Designing an antibody Fv against a bacterial DUF7768 domain-containing protein

The starting design is an antibody Fv, modelled with its heavy-chain CDR3 loop lying against helices and loops of a bacterial DUF7768 domain-containing protein.

Target: MTNKEYRPLVYICSKYRGDIKTNVENARKYCRFAIENMTIPIAPHLLYPQFMNDDDPNERYLAVHTINYVLLGKCRVLWVFGKEFSDGMQREIDIAKRRKMKIRYFSEEKEEQA

Starting design: VH: QVQLQQSGPRLVRPSQTLSLTCAISGDSVSAEKISWSWIRQSPSRGLEWLGRTKYKGSWIDDYAVSVKSRITVNPDTSRNQFTLQLNSVTPEDTALYYCARTESVLFSLGTYFDYWGQGTLVTVSS VL: QSALTQPASVSGSPGQSITISCTGTSSKPAKQYEWSWYQQHPDKAPKVLLYEVSLRPSGVSSRFSGSKSGNTASLTISGLQAEDQADYHCSSYISPSKWVFGGGTKLTVL

Modelled complex:
Amino acid sequence: MTNKEYRPLVYICSKYRGDIKTNVENARKYCRFAIENMTIPIAPHLLYPQFMNDDDPNERYLAVHTINYVLLGKCRVLWVFGKEFSDGMQREIDIAKRRKMKIRYFSEEKEEQA
Amino acid sequence: QVQLQQSGPRLVRPSQTLSLTCAISGDSVSAEKISWSWIRQSPSRGLEWLGRTKYKGSWIDDYAVSVKSRITVNPDTSRNQFTLQLNSVTPEDTALYYCARTESVLFSLGTYFDYWGQGTLVTVSS
Amino acid sequence: QSALTQPASVSGSPGQSITISCTGTSSKPAKQYEWSWYQQHPDKAPKVLLYEVSLRPSGVSSRFSGSKSGNTASLTISGLQAEDQADYHCSSYISPSKWVFGGGTKLTVL
């Protein structure tokens, strides 16, 4: 058995709101980068908006306080992309800090930051 | 930068239709996850949300119960604007009317009106 | 009558802290945690100060803070300044695409 077969789950933390088309394209590139770096990326903002109703406060509550929270807890590492953090990104970062998770910061160009 | 510019008549007679226009720059009326609302304000009633339109594969409209039988909010993608039509107006419809924008996304906290038009005072009288 | 109840007016002196309350009715689901606050100066459109009870958009001073307890949201303004004299409106998003507003509170800075 080789280490090539082990891939940790990583949570992809990046912008979604605002310029959604660009942010989705960037999130897909970040997921590709994670694959190339021997991980299994989890990007809930690429998946759940396709079938959940973001106009329903109950569904947003479920997304933020259950789905996001649980999925983050299942991941080994939080990978944060970009230089300005949305409120949703900051919440994920704060949760990861409270859980003492490893957090890695990257630029939008996928260069790791201090 | 998103900007909302309102236009329309400031005087409307009772029983007629109040029509206002909100022109959008810096965004698209069909933008994903964006709602385009009309809100009015009067001394006696304060701020009152009237209704909205939103593109979500098709146009979805929602209206406040108090005006639901009389209101229409229409998008116009070719002019990048949206309009308010309020039928059968009475003097109680005299108010300062605003258009406003809201973004609502699944993993973001809360919704609020982030951009507002300049306001249009509409008087309903004979 | 508004579904959200605010005091009609409050006042304070420069440098003081003041709090404005906003209470939902027992028959409305104002407890859904999507409370927001708007500041409105005379002849201006409202401007958001807080959303999701206590979060500040970029550019809003940290002198503005929010909390909630049960069915009541509160806006606190610390270090009161003359330019804080304005109307303040609370709002809640209570169903898909429906917003309600409080009646507004006039803040006078003495």

All structures and binding outcomes here come from computation, not experiment. Binder residues carry H: (heavy) or L: (light), and target residues have no prefix. Numbering runs sequentially along each chain.

At the centre, H:L106 and H:F107 nestle against a largely nonpolar patch that includes Y48, M52, A63 and I67. Charge pairs surround them: H:R52, H:K54 and H:K56 face the acidic D54–D55 loop, H:E103 meets R17, and L:E34 meets R60.

1. How should the H:V105W, L:I94L variant rank against the starting design in predicted binding? Result: Above it, making this the running best. In CDR-H3, valine covers Y16 and R17, while the broader tryptophan also reaches G18 and I20, though H:E103 loses its hydrogen bond to G18. L:L94 only grazes P57. The added packing plausibly helps, but the swaps are not tested separately.

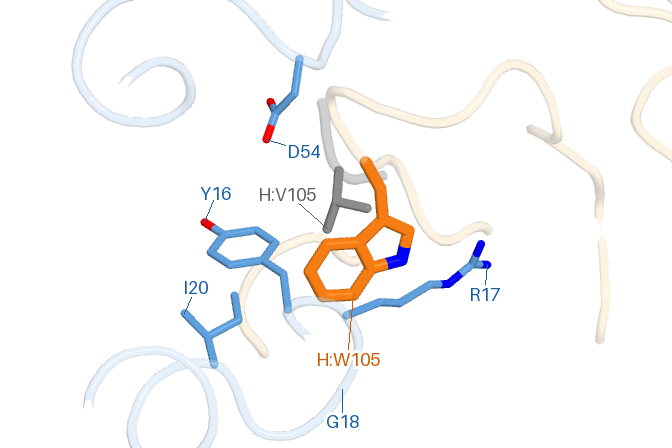
H:V105W near Y16, R17, G18 and I20, with the old side chain gray, the new one orange and target residues blue. Dashes in these pictures mark polar contacts in a single prediction; some don't hold up in repeat predictions, and the text doesn't count them.

2. Is the H:K33G, H:S108E, L:K28N variant predicted to be affinity-enhancing, affinity-reducing or neutral? Result: Affinity-enhancing, and all three swaps carry forward. In CDR-H3, H:S108 offers only a backbone hydrogen bond to R60. Glutamate keeps it, lies against R17 and hydrogen-bonds to S86 and the G88 backbone. These gains may outweigh its closeness to the acidic D87 and the loss of H:K33's salt bridge to D54. Neither residue at L:28 makes lasting contact.

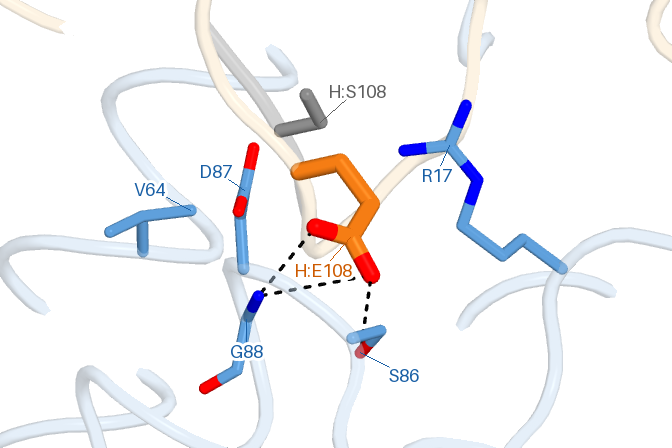
H:S108E with target residues R17, S86, D87 and G88.

3. Is the H:E32S, H:L109S, L:S95G, L:K98N variant expected to bind better than, worse than or the same as the running best? Result: Better, so it takes over. H:109 trades nonpolar contact with V64 and H65 for hydrogen bonds to D87 and, through its backbone, R60. Next door, H:E108 gains a bond to the D87 backbone, suggesting that a small polar neighbour helps the loop settle. H:32 still touches I20, and the light-chain swaps make little or no contact.

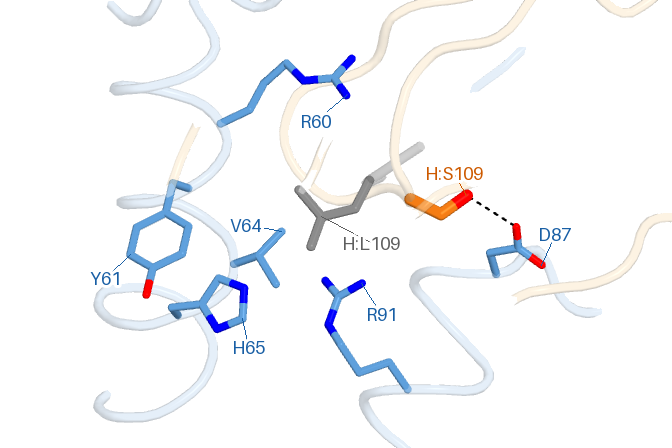
H:L109S with target residues R60, V64, H65 and D87.

4. Does combining H:E103K, L:Y33W and L:L94D raise, lower or preserve predicted binding? Result: Lowers it sharply, and the running best stands. Lysine replaces H:E103's salt bridge with a positive charge beside the positive R17, the likeliest cause. In CDR-L1, tryptophan adds R60 and V64 to tyrosine's contacts with Y61 and H65, yet the variant still falls behind. L:94 stays at the fringe, by P57.

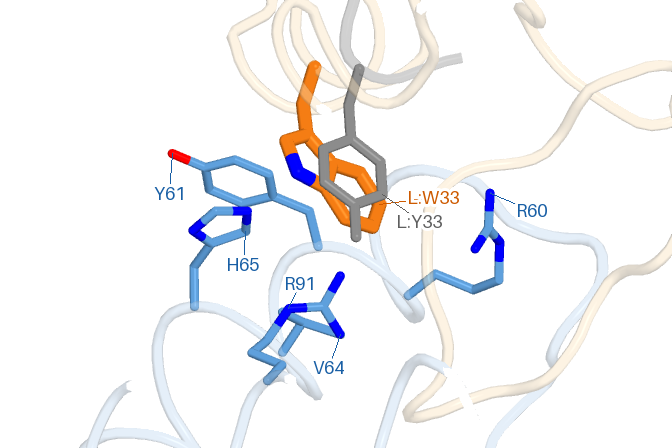
L:Y33W with target residues R60, Y61, V64 and H65.

5. Which predicted category fits H:S104T, H:W105I and L:W99Y together: affinity-enhancing, affinity-reducing or affinity-neutral? Result: Affinity-reducing, so none is kept. H:S104 hydrogen-bonds to R60 and the D54 backbone, whereas threonine merely rests against them, perhaps because its extra methyl misaligns the hydroxyl. Isoleucine at H:105 gives up G18 and I20. Either loss could contribute, while L:99 has no steady contact before or after.

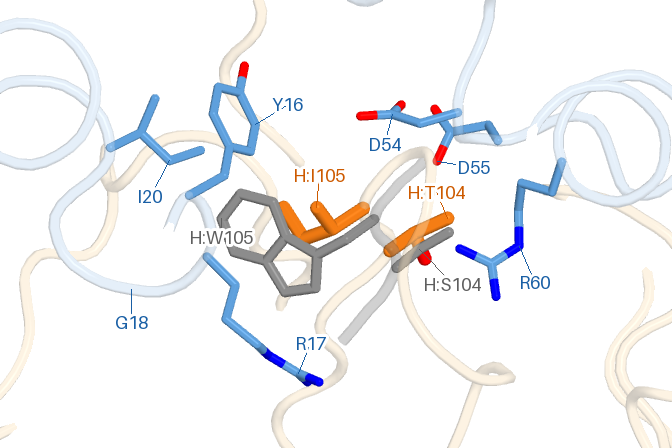
H:W105I and H:S104T with target residues Y16, R17, I20, D54 and R60.

6. Would one expect the H:S32V, H:K54R, H:E108Y variant to bind less well than the running best? Result: Yes, much weaker binding is expected, and the swaps are dropped. H:E108 forms a salt bridge with R17 and hydrogen bonds with S86 and the D87 and G88 backbones. Bulky, neutral tyrosine makes none of these, which probably explains much of the fall. In CDR-H2, H:R54 also keeps the salt bridge to D55 but not to D54. H:V32 still meets I20.

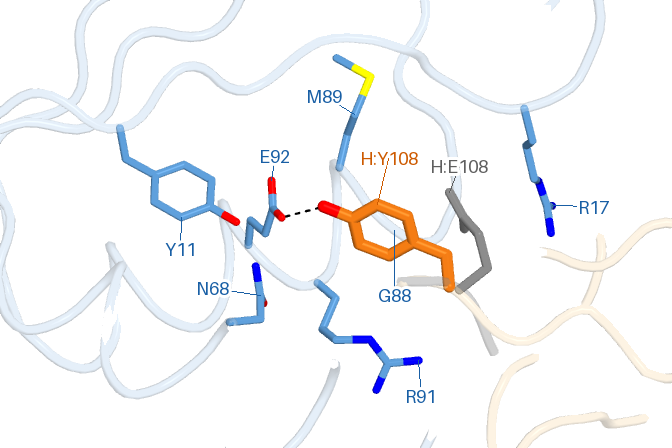
H:E108Y with target residues R17, N68, G88 and R91.

7. Where should the H:W105L, H:E108Q, L:L94I, L:G95S variant rank in predicted binding? Result: Far below the running best, which stays. Glutamine has glutamate's shape without its charge, and here it touches R17 but loses the salt bridge and the bonds to S86–G88. Leucine falls short of G18 and I20, and H:S109 lets go of D87. The CDR-L3 swaps only skim P57, so the heavy-chain changes look responsible.

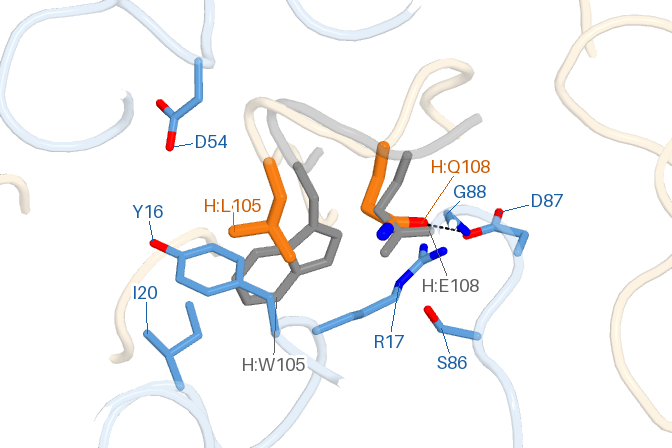
H:E108Q and H:W105L with target residues Y16, R17, S86, D87 and G88.

8. Is the H:T111S, L:L55K, L:L94I variant modelled as affinity-enhancing, affinity-reducing or neutral? Result: About neutral, leaving the running best in place. Serine retains threonine's hydroxyl and its hydrogen bond to R60, so the methyl seems dispensable. The new CDR-L2 lysine only brushes D87, and L:94 remains marginal near P57.

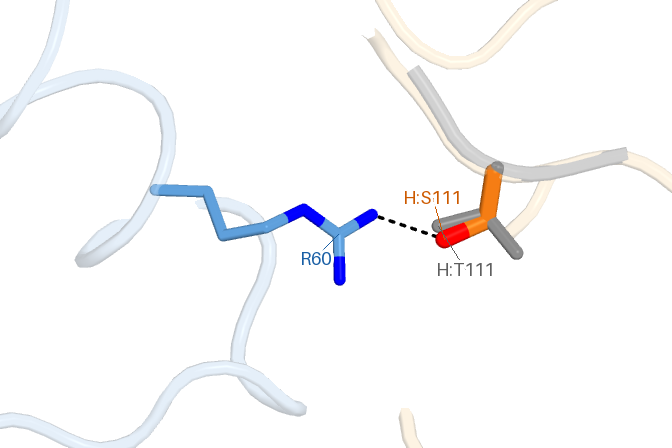
H:T111S with target residue R60.

9. Is predicted binding better, worse or the same with H:W105V, H:E108S, L:L94I and L:G95S? Result: Far worse, and nothing carries forward. All four swaps restore starting residues. Valine withdraws from G18 and I20, while serine, short and uncharged, loses glutamate's links to R17 and S86–G88. The light-chain positions hardly meet the target either way, which points toward the CDR-H3 pair.

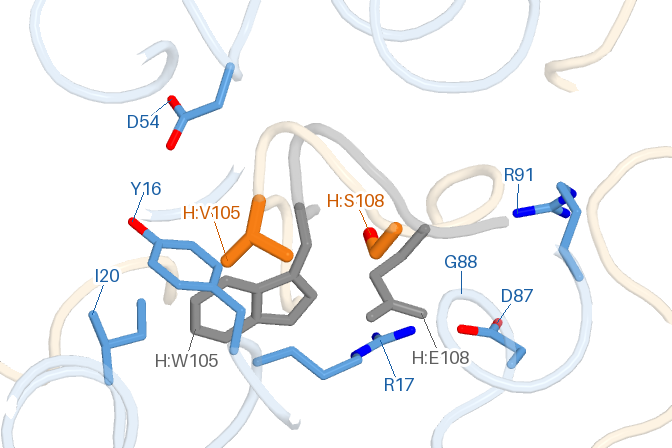
H:W105V and H:E108S with target residues Y16, R17, D87, G88 and R91.

10. Do H:W105V and H:E108S alone raise, lower or preserve predicted binding? Result: They lower it greatly, so the running best holds. Serine manages a hydrogen bond to R17 this time, but replaces neither the salt bridge nor the bonds to S86–G88. Valine again covers just Y16 and R17. This pair is therefore enough for a large drop without trial 9's light-chain swaps.

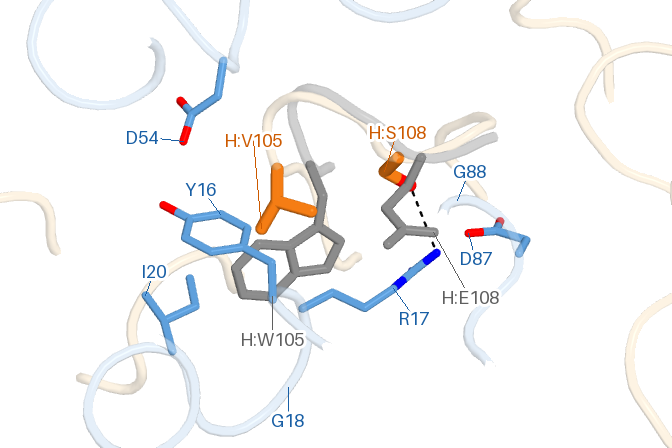
H:W105V and H:E108S with target residues R17, G18, I20, D87 and G88.

11. Is H:E103L with H:W105L computed to enhance affinity, reduce it or leave it unchanged? Result: It reduces it severely, and both swaps are discarded. H:L103 lies against R17 but cannot pair with its charge. H:L105 keeps Y16, R17 and I20, missing only G18. Together with trial 4, this suggests that the H:E103 salt bridge itself matters, although neither trial isolates it.

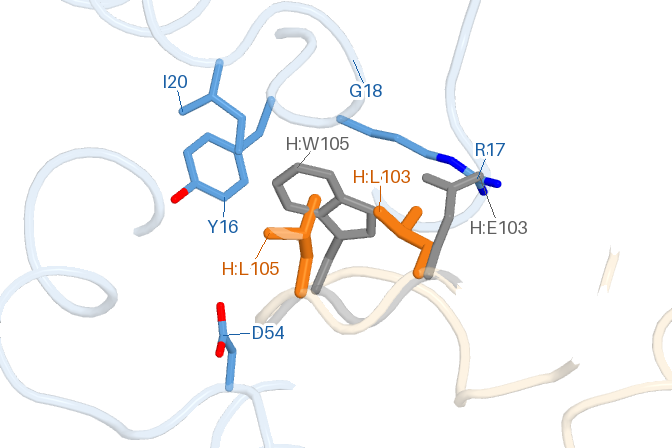
H:W105L and H:E103L with target residues Y16, R17, G18 and I20.

12. Would one expect weaker binding from H:W105V, H:T111P, L:N28K and L:E34D together? Result: No, comparable binding is expected, and the running best is retained. Valine loses G18 and I20, proline loses the hydrogen bond to R60, and L:K28 loses the one to N58. The shorter L:D34 no longer pairs with R60. New backbone bonds from H:V105 and H:E108 to R60 may compensate, but the contacts do not fully explain the tie. With both CDR-H3 glutamates present, tryptophan appears dispensable in this combination.

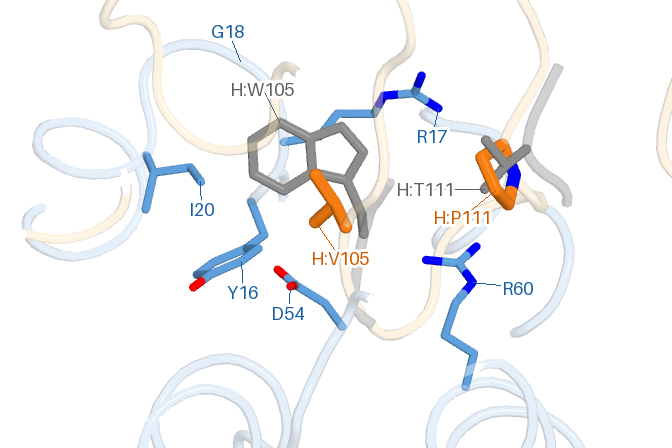
H:W105V and H:T111P with target residues Y16, R17, I20 and R60.

13. How should the H:W105V, H:E108Q variant rank in predicted binding? Result: Far below the running best, which is unchanged. Glutamine keeps hydrogen bonds to S86 and G88, but loses the R17 salt bridge and the bond to the D87 backbone. Valine again forfeits G18 and I20. Because trial 12 tolerates that valine, the missing charge at H:108 is the stronger suspect.

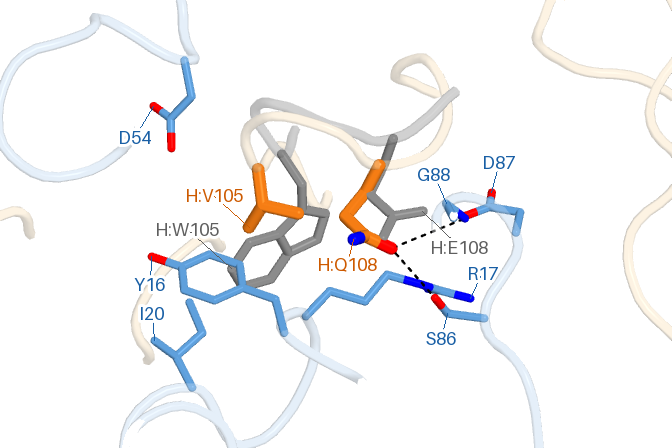
H:E108Q and H:W105V with target residues R17, I20, S86, D87 and G88.

14. Is the H:W105V, H:E108G, L:N28D, L:W35F variant predicted to be affinity-enhancing, affinity-reducing or neutral? Result: Strongly affinity-reducing, and it is set aside. Glycine has no side chain to link R17 with S86–G88, probably the main cost. Valine covers less than tryptophan, L:D28 loses the hydrogen bond to N58, and L:35 makes no lasting contact in either form.

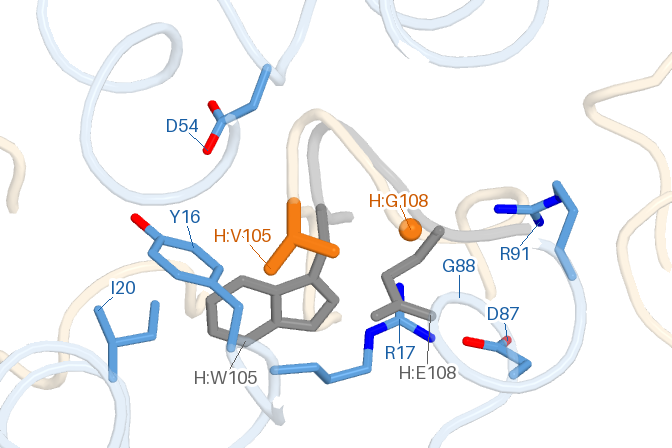
H:W105V and H:E108G with target residues Y16, R17, D87, G88 and R91.

The overall best is the design from trial 3, which ranks far above the start and has a confidently predicted interface. It carries H:E32S, H:K33G, H:V105W, H:S108E, H:L109S, L:K28N, L:I94L, L:S95G and L:K98N.

Final design: VH: QVQLQQSGPRLVRPSQTLSLTCAISGDSVSASGISWSWIRQSPSRGLEWLGRTKYKGSWIDDYAVSVKSRITVNPDTSRNQFTLQLNSVTPEDTALYYCARTESWLFESGTYFDYWGQGTLVTVSS VL: QSALTQPASVSGSPGQSITISCTGTSSNPAKQYEWSWYQQHPDKAPKVLLYEVSLRPSGVSSRFSGSKSGNTASLTISGLQAEDQADYHCSSYLGPSNWVFGGGTKLTVL

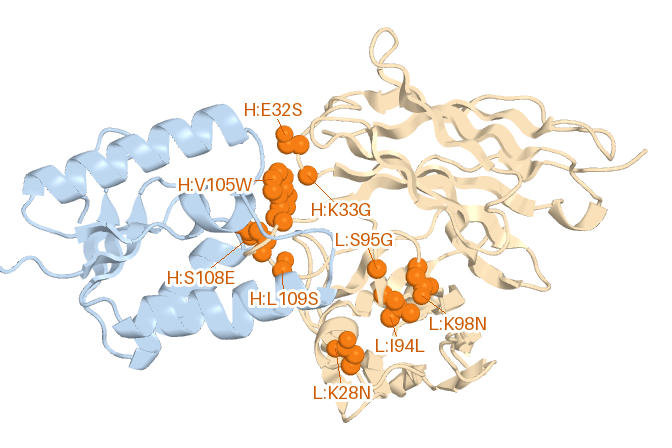
The whole final complex, with the target pale blue, the binder pale orange and side chains that differ from the start as orange spheres.

Above all, the predictions favor glutamates at H:103 and H:108, both paired with R17, with the latter also hydrogen-bonded to S86–G88. Every variant that gives up either fares far worse, though always alongside other swaps. They also lean toward small hydroxyl side chains at H:104, facing D54 and R60, and at H:109, facing D87. Tryptophan at H:105 broadens the packing to G18 and I20, but valine can be tolerated.

The hydrophobic H:L106 and H:F107 occupy the centre of the modelled interface, though no trial varies them, and basic CDR-H2 residues complement D54 and D55. H:111 and peripheral positions such as L:94 appear more forgiving. The changes to avoid, on these predictions, are a positive or nonpolar residue at H:103, an uncharged one at H:108 (even glutamine), and extra packing that comes with the loss of a salt bridge to R17.